# A nanobody interface with a TfoX/Sxy family protein

The target is a TfoX/Sxy family protein from Gammaproteobacteria, possibly a single domain of it.

Target sequence: MKLRDMKGLGPKTEQQLMAIGIQSPEDLKRIGAVPVFLQLQRTRGTAVSLNFLYALVGAIENKSWQEIAKTEKSRLIQELEGYKEFANHNQDGDSHFTW

Starting nanobody, numbered sequentially along the chain: QVQLVETGGGLVQAGGSLRLSCAASGNIFIFNAMGWFRQAPGKQRELVAAISSSGTTNYADSVKGRFTISRDNTKGSVYLQMNSLKPEDTAVYYCAAKQILPPGIEKLYWGRGTQVTVSS

Structure prediction before any mutation:
Amino acid sequence: MKLRDMKGLGPKTEQQLMAIGIQSPEDLKRIGAVPVFLQLQRTRGTAVSLNFLYALVGAIENKSWQEIAKTEKSRLIQELEGYKEFANHNQDGDSHFTW
Amino acid sequence: QVQLVETGGGLVQAGGSLRLSCAASGNIFIFNAMGWFRQAPGKQRELVAAISSSGTTNYADSVKGRFTISRDNTKGSVYLQMNSLKPEDTAVYYCAAKQILPPGIEKLYWGRGTQVTVSS
Repeated sequence: MKLRDMKGLGPKTEQQLMAIGIQSPEDLKRIGAVPVFLQLQRTRGTAVSLNFLYALVGAIENKSWQEIAKTEKSRLIQELEGYKEFANHNQDGDSHFTW
Repeated sequence: QVQLVETGGGLVQAGGSLRLSCAASGNIFIFNAMGWFRQAPGKQRELVAAISSSGTTNYADSVKGRFTISRDNTKGSVYLQMNSLKPEDTAVYYCAAKQILPPGIEKLYWGRGTQVTVSS
């Protein structure tokens, strides 16, 4: 089963995921949608739509991105804020990937 | 799977002390950073203290000088010594850990939380 075969994903999204080293549905499920979304945002240097985050979650849960946006938005925003808060307070010399 | 389990919470009088512990269970990893967050009722979760793999610490301004974070890298455990506690420190305290997963992606792990209540 390929990434493009997951619900709501296609060849373009598959290419974006493979570019950051996500090779399979198993990789996406093991790492999780939020870490993957944040890595995409970092590598592109520009904001990535929350709709894309909802699509990644939907692919894992076998639901449409619209359903995820309606029912899980608040939970996902809270999760994103946790990553941001942790990153903002780790400003020592260890670099962003070692904390 | 990784689980983080907090212990050491409880009820304490203002001016008192508590020591929180966080232990990893399941598969043991070397985490790149560990820390403590807290969330009071009706407020957003906030970072209290963090410690990197090199031992560098960072503290929220509100706890600096009163709280001390430390870790045992061999066990993947983290501790929070909380002194001179104030009613404003009342919150659920969560252990958090950051790992860099192949292919270089940062992932956070969260504990279930332990309640700390500081009475006046």

All structures and binding effects here are computed, and would need experiments to confirm them.

## CDR1 and CDR3

Problem: What happens when the nanobody's CDR1 takes the edit A to Y at position 33?

Solution: Computed binding goes down. A33 rests against the target's F86 and W99, whereas Y33 meets T98 and W99. The pose shifts, and new framework contacts do not compensate. The ring may be too large for the space alanine occupies. The starting design remains the parent, on which edits are made until a variant improves on it.

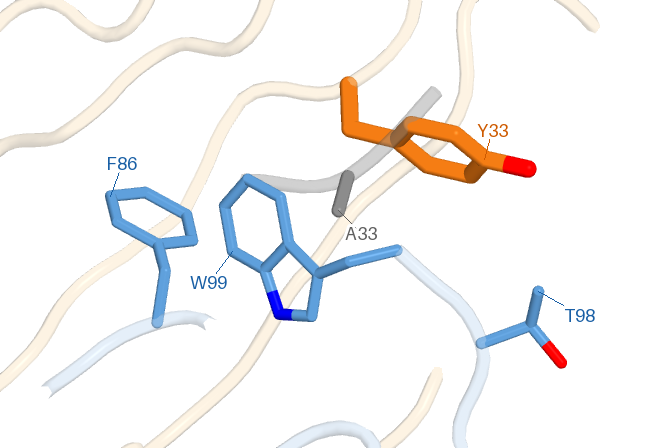
A to Y at position 33 near target F86, T98 and W99, with the old side chain gray, the new one orange and target residues blue. Here and below, any dashes link polar atoms that lie close in one sampled model; a bond that most other predictions lack is treated as absent in the text.

Problem: How does CDR3 respond to K to R at position 107 together with L to I at position 108?

Solution: Predicted affinity is much lower. In the parent, K107 hydrogen-bonds to the backbone of the target's R30 and I31 and lies against I31 and P35. L108 sits on the target's Y83 and F86, and its backbone hydrogen-bonds to Y83. The variant has no reliable placement, and either conservative edit could be responsible.

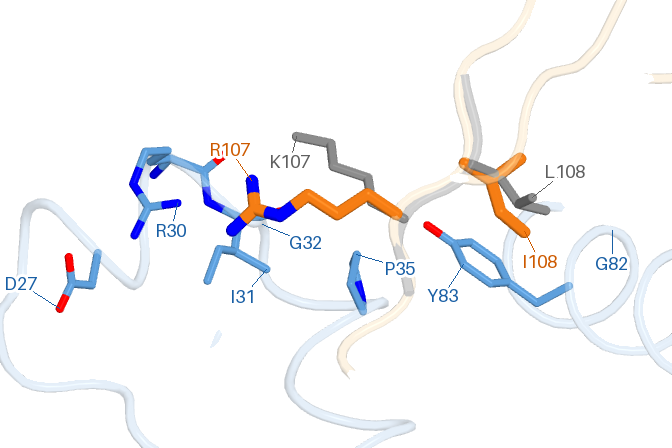
The edits at 107 and 108, overlaid on the parent's pose near target R30, I31, P35 and Y83.

Problem: What about I to N at position 100, also in CDR3?

Solution: The edit is computed to be unfavorable. Neither residue holds a steady contact with the target, so the contacts offer no explanation. Isoleucine may help support the loop itself.

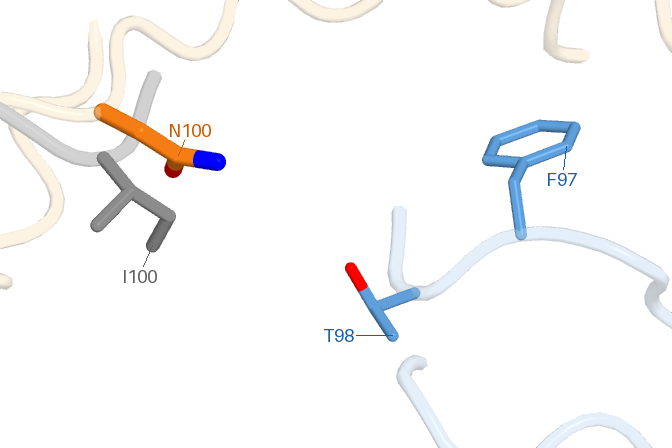
I to N at position 100, with target F97 and T98.

## CDR2 and positions 102 to 108 of CDR3

Problem: Suppose we combine N to R at position 58, in CDR2, with G to Y at position 104, in CDR3?

Solution: Computed binding falls sharply. The parent's N58 hydrogen-bonds to the backbone of the target's H89, and G104 only grazes the target's Q39. The variant's pose is uncertain. Arginine could overreach the short polar link, or tyrosine could prevent a turn that glycine allows.

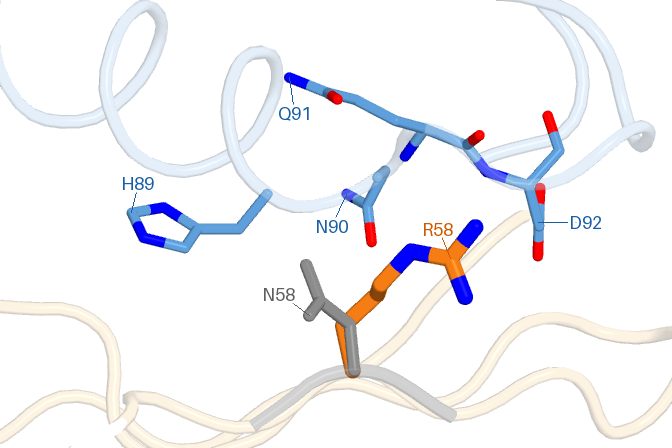
N to R at position 58, overlaid on the parent's pose near target H89, N90, Q91 and D92.

Problem: What does P to W at position 102 do?

Solution: It is computed to be strongly unfavorable. P102 makes only glancing contact with the target's R30 and I31, yet with tryptophan no dependable complex emerges. Proline restricts the backbone, so its contribution may be the shape it gives CDR3.

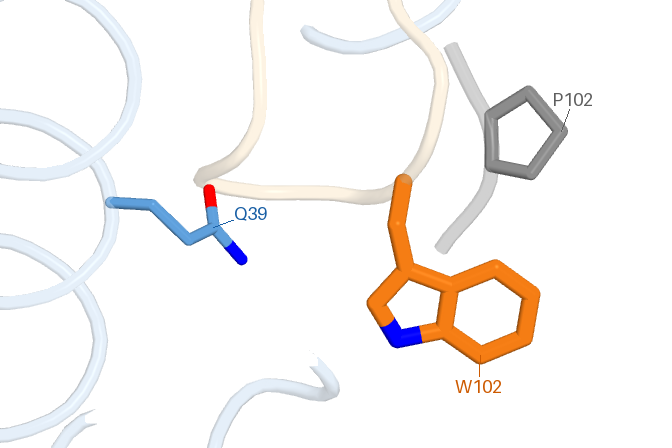
P to W at position 102, overlaid on the parent's pose near target Q39.

Problem: How do E to L at position 106 and K to F at position 107 fare together?

Solution: Predicted affinity ends up far lower, and the pose is unresolved. The parent's E106 lies against the target's F97, while K107 bonds to the target backbone at R30 and I31. Phenylalanine has no side-chain donor for those bonds, a plausible cost, though the edit at 106 may also contribute.

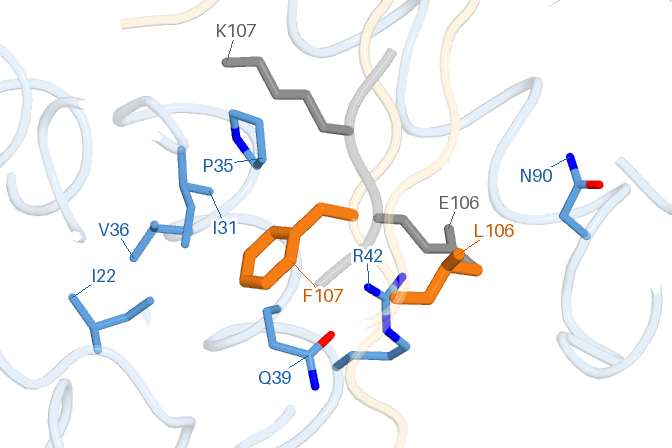
The edits at 106 and 107, with target residues including I31, P35 and Q39.

Problem: What follows from L to E at position 108 alone?

Solution: Computed binding drops steeply, with no trustworthy pose. Leucine supplies a nonpolar surface to the target's Y83 and F86 rings. Glutamate could in principle keep the backbone hydrogen bond, so the likelier problem is a charged side chain where leucine fits closely.

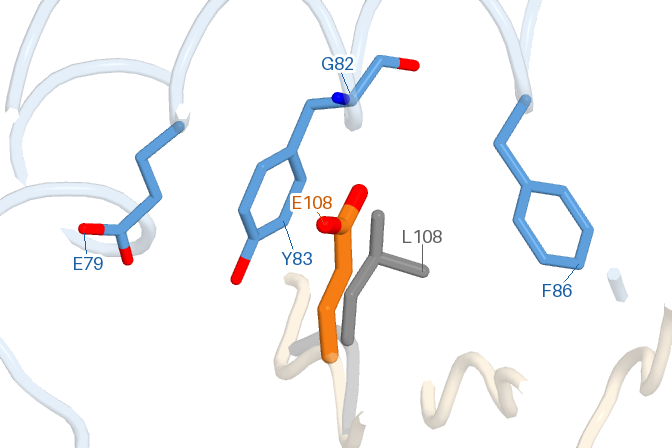
L to E at position 108, overlaid on the parent's pose near target G82, Y83 and F86.

Problem: Returning to position 102, what is the effect of P to Q?

Solution: Predicted affinity is again much lower, and the nanobody's placement beside the target's R30 and I31 is no longer assured. A flexible polar residue does as poorly as a bulky aromatic one, which suggests that the loss of proline is what matters.

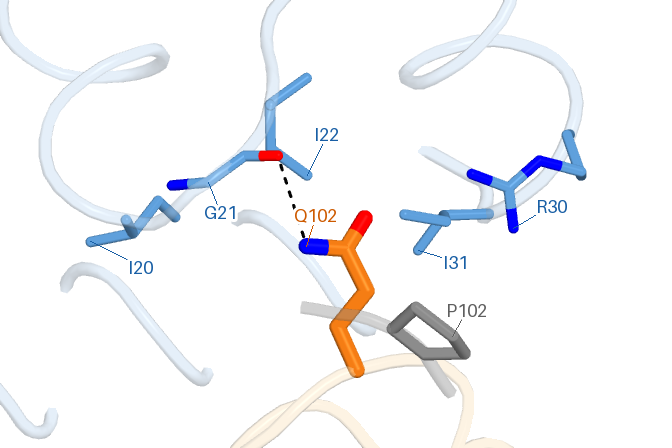
P to Q at position 102, with target I20, G21, I22, R30 and I31.

Problem: Where does N to Y at position 58, paired with K to R at position 107, leave us?

Solution: Computed binding goes down. Y58 trades the hydrogen bond to the target's H89 for packing on D94 and F97, and the nanobody's S52 also reaches F97. R107 keeps the bonds to the target's R30 and I31 backbone and the contact with P35, but stops packing against I31. Either edit could explain the decline. Since arginine can hold a pose here, isoleucine at 108 becomes the stronger suspect in the earlier pairing.

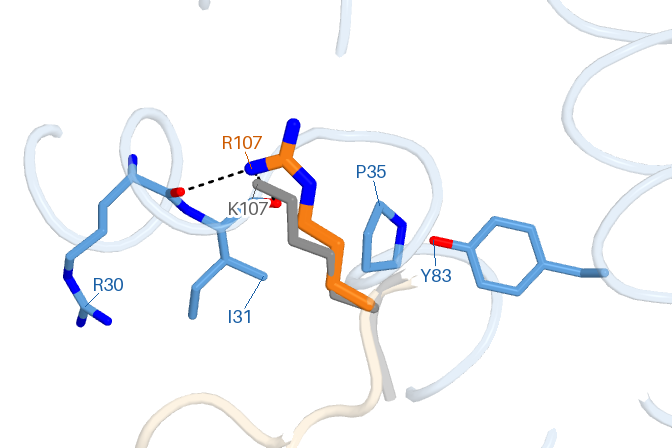
K to R at position 107, with target R30, I31, P35 and Y83.

## Position 32 of CDR1 and the span of CDR3

Problem: What comes of N to Q at position 32, in CDR1?

Solution: Predicted affinity is higher, and this variant becomes the parent. The edit lengthens an amide side chain by one methylene. Neither version touches the target steadily, so direct contacts do not account for the gain.

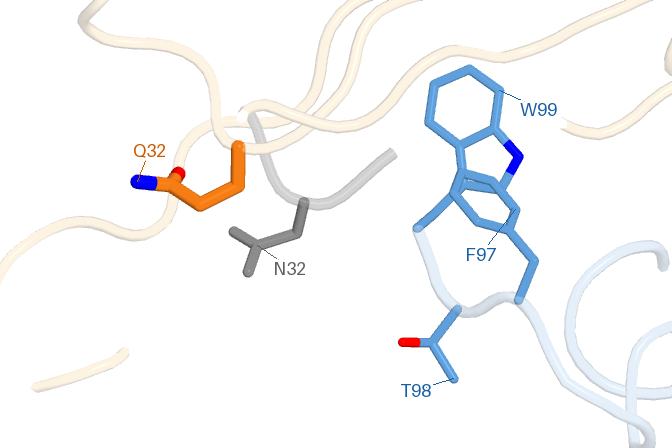
N to Q at position 32, with target F97, T98 and W99.

Problem: With Q32 in place, how do P to I at position 102 and K to S at position 107 perform?

Solution: The pair is computed to be very unfavorable, and the pose is indeterminate. In this parent, the backbone of P102 hydrogen-bonds to the target's R30, while K107 bonds to the target's I31 backbone and rests on P35. Isoleucine lacks proline's constraint and serine lacks lysine's reach, so both edits are plausible causes.

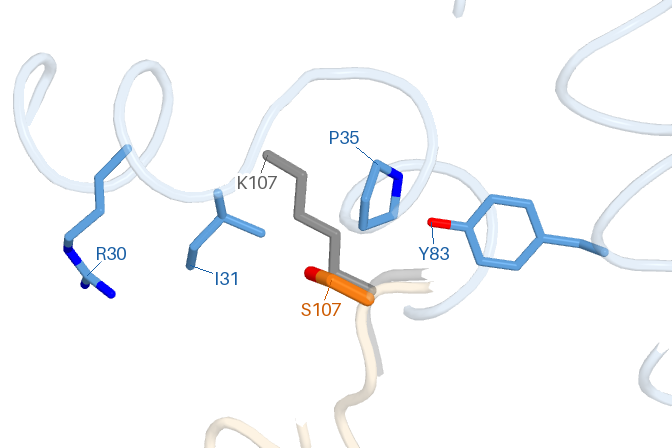
K to S at position 107, overlaid on the parent's pose near target R30, I31, P35 and Y83.

Problem: What is the effect of I to V at position 105, in CDR3?

Solution: Computed binding goes down a long way. I105 fits against the target's I22, I31, P35 and Q39. Valine, one carbon smaller, keeps the others but loses I22, which the nanobody's P103 now touches. So large a penalty suggests that this mostly hydrophobic patch needs to be well filled.

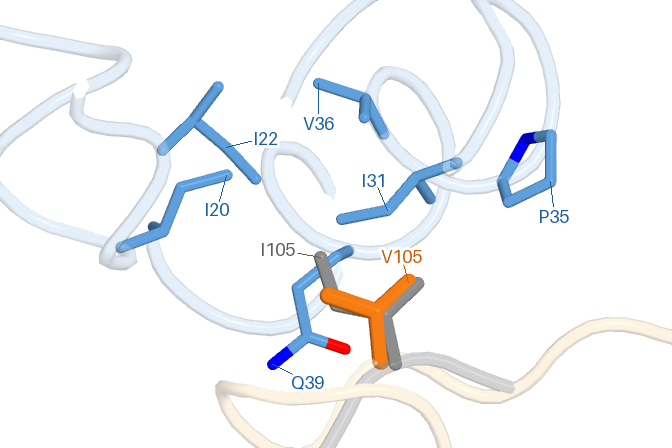
I to V at position 105, with target I22, I31, P35 and Q39.

Problem: And I to R at position 105, along with L to I at position 108?

Solution: Predicted affinity is far lower, with no settled pose. Arginine brings charge to the patch around the target's I31 and P35. Isoleucine branches closer to the backbone than leucine, and may fit the target's Y83 and F86 less well. These effects cannot be separated.

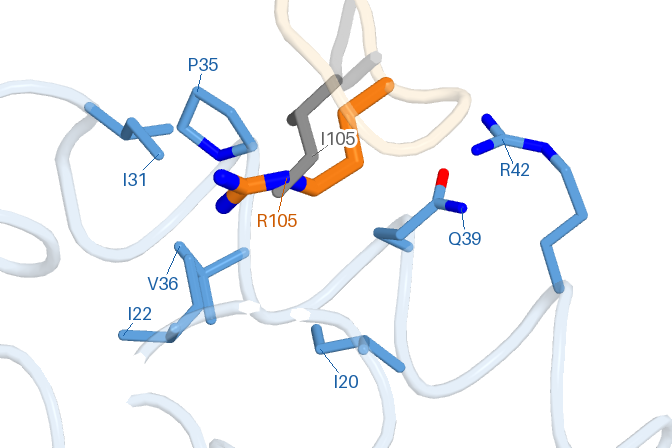
I to R at position 105, overlaid on the parent's pose near target I22, I31, P35 and Q39.

Problem: What if CDR3 receives K to F at position 98 and K to W at position 107?

Solution: The combination is computed to be highly unfavorable, and its pose is in doubt. The parent's K98 just brushes the target's F86, while K107 bonds to the target's I31 backbone. A rigid indole probably cannot mimic lysine's flexible reach, but phenylalanine at 98 may share the responsibility.

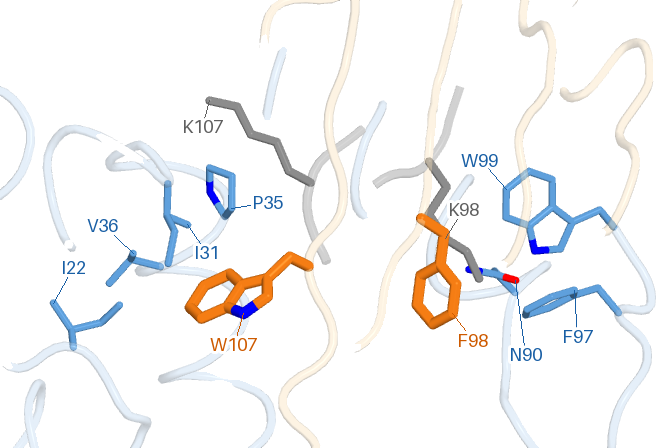
The edits at 98 and 107, with target residues including I31, P35, F97 and W99.

Problem: How does the design take P to G at position 102 with L to D at position 108?

Solution: Computed binding falls heavily, and the nanobody adopts a different pose. G102 gives up the backbone bond to the target's R30 and skims Y83 and F86 instead. D108 leaves those rings and only grazes the target's W99. A looser loop and a new charge could each contribute.

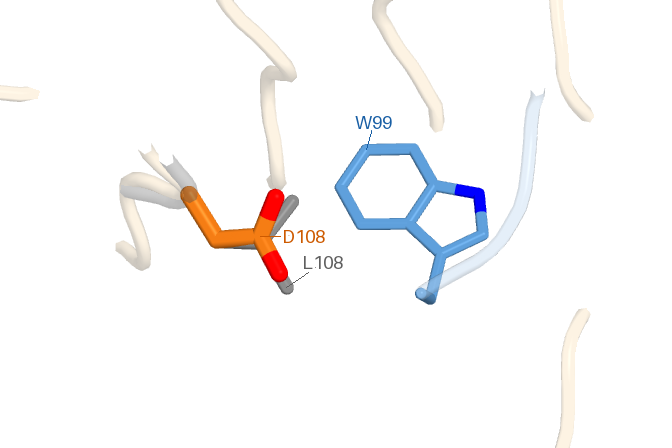
L to D at position 108 near target W99, with the parent overlaid on the variant's pose.

## Positions across the three CDRs

Problem: Consider G to Y at position 35, in CDR1, with S to K at position 52, in CDR2. What results?

Solution: Computed binding goes up, and both edits pass into the new parent. G35 has no lasting target contact, whereas Y35 packs against the target's F86. Position 52 makes no steady contact before or after. Elsewhere, the nanobody's R45 gains a backbone hydrogen bond to the target's H89, and N58 settles against W99. Aromatic packing is an appealing explanation, but neither edit is tested alone.

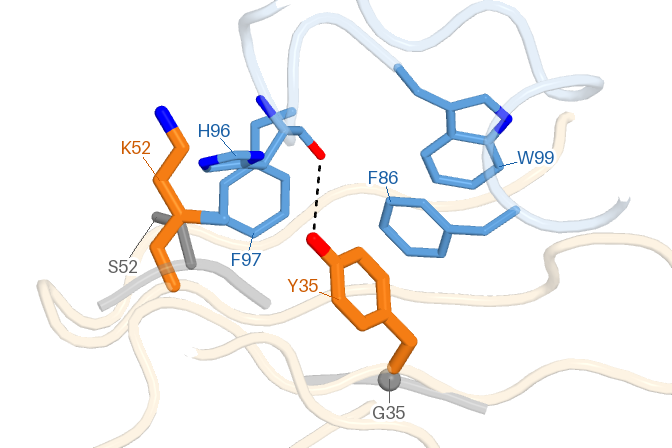
The edits at 35 and 52, with target F86, H96, F97 and W99.

Problem: On this parent, what does L to K at position 101 do in CDR3?

Solution: Predicted affinity is much lower, and no convincing pose remains. L101 lies against the target's I31, a hydrophobic pairing. Lysine probably suits it poorly, and may also place its positive charge near the target's R30.

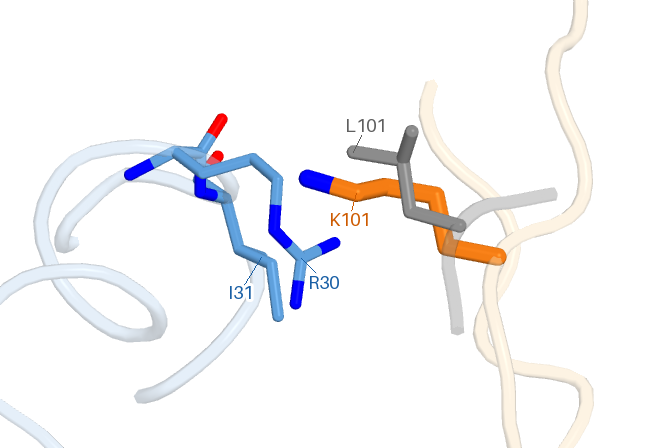
L to K at position 101, overlaid on the parent's pose near target R30 and I31.

Problem: What about Y to L at position 59, in CDR2, with L to R at position 108?

Solution: This variant is computed to be strongly unfavorable, with an uncertain placement. The parent's Y59 has only a faint contact with the target's W99, while L108 is seated on Y83 and F86. The other variants at 108 cast suspicion on arginine, though position 59 cannot be cleared.

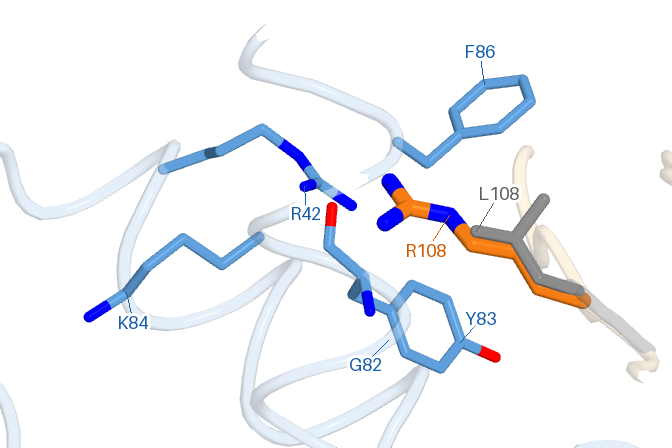
L to R at position 108, overlaid on the parent's pose near target G82, Y83, K84 and F86.

Problem: What happens with T to V at position 56, in CDR2?

Solution: Predicted affinity is essentially unchanged, and the parent keeps T56. Valine replaces a hydroxyl with a methyl at nearly the same size. Neither residue steadily contacts the target in this parent, consistent with a neutral edit.

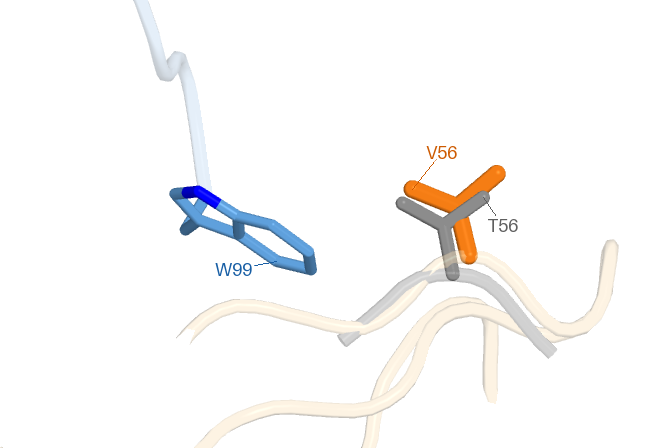
T to V at position 56, with target W99.

## The whole interface

The best design carries N to Q at position 32, G to Y at position 35 and S to K at position 52. Its predicted affinity is far higher than the starting design's, and its interface is modelled with confidence.

Final nanobody: QVQLVETGGGLVQAGGSLRLSCAASGNIFIFQAMYWFRQAPGKQRELVAAIKSSGTTNYADSVKGRFTISRDNTKGSVYLQMNSLKPEDTAVYYCAAKQILPPGIEKLYWGRGTQVTVSS

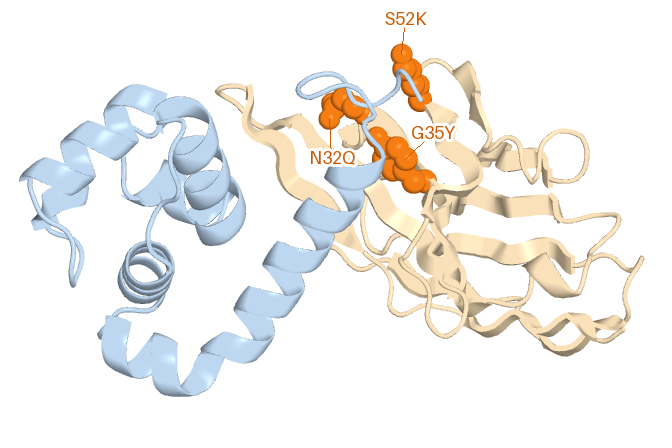
The final complex, with the target pale blue, the nanobody pale orange and the side chains that differ from the start as orange spheres.

What does this target want from a binder? Around its I31, P35 and Q39, the predictions favor well-fitting hydrophobic side chains, here the nanobody's L101 and I105. They also favor a long hydrogen-bond donor, K107, reaching the target's I31 backbone. Proline is preferred at nanobody position 102, where it bonds through its backbone to the target's R30 and probably shapes the loop.

On the target's aromatic face, the predictions favor L108 against Y83 and F86, with the nanobody's Y35, F37 and K98 also gathered around F86. The framework takes part too: R45 forms a salt bridge with the target's E85, R45 and L47 make backbone hydrogen bonds with H89, and W110 covers G82. The nanobody's L47 and N58 meet the target's W99. The framework positions are never varied, so their preferences are untested.

Single edits argue against lysine at 101, valine at 105, glutamate at 108, asparagine at 100, tyrosine at 33 and replacing proline at 102. Aromatic or short residues at 107 also look unpromising, though only in paired edits. Overall, the predictions favor keeping CDR3 intact and seeking gains around it, in CDR1 and possibly CDR2.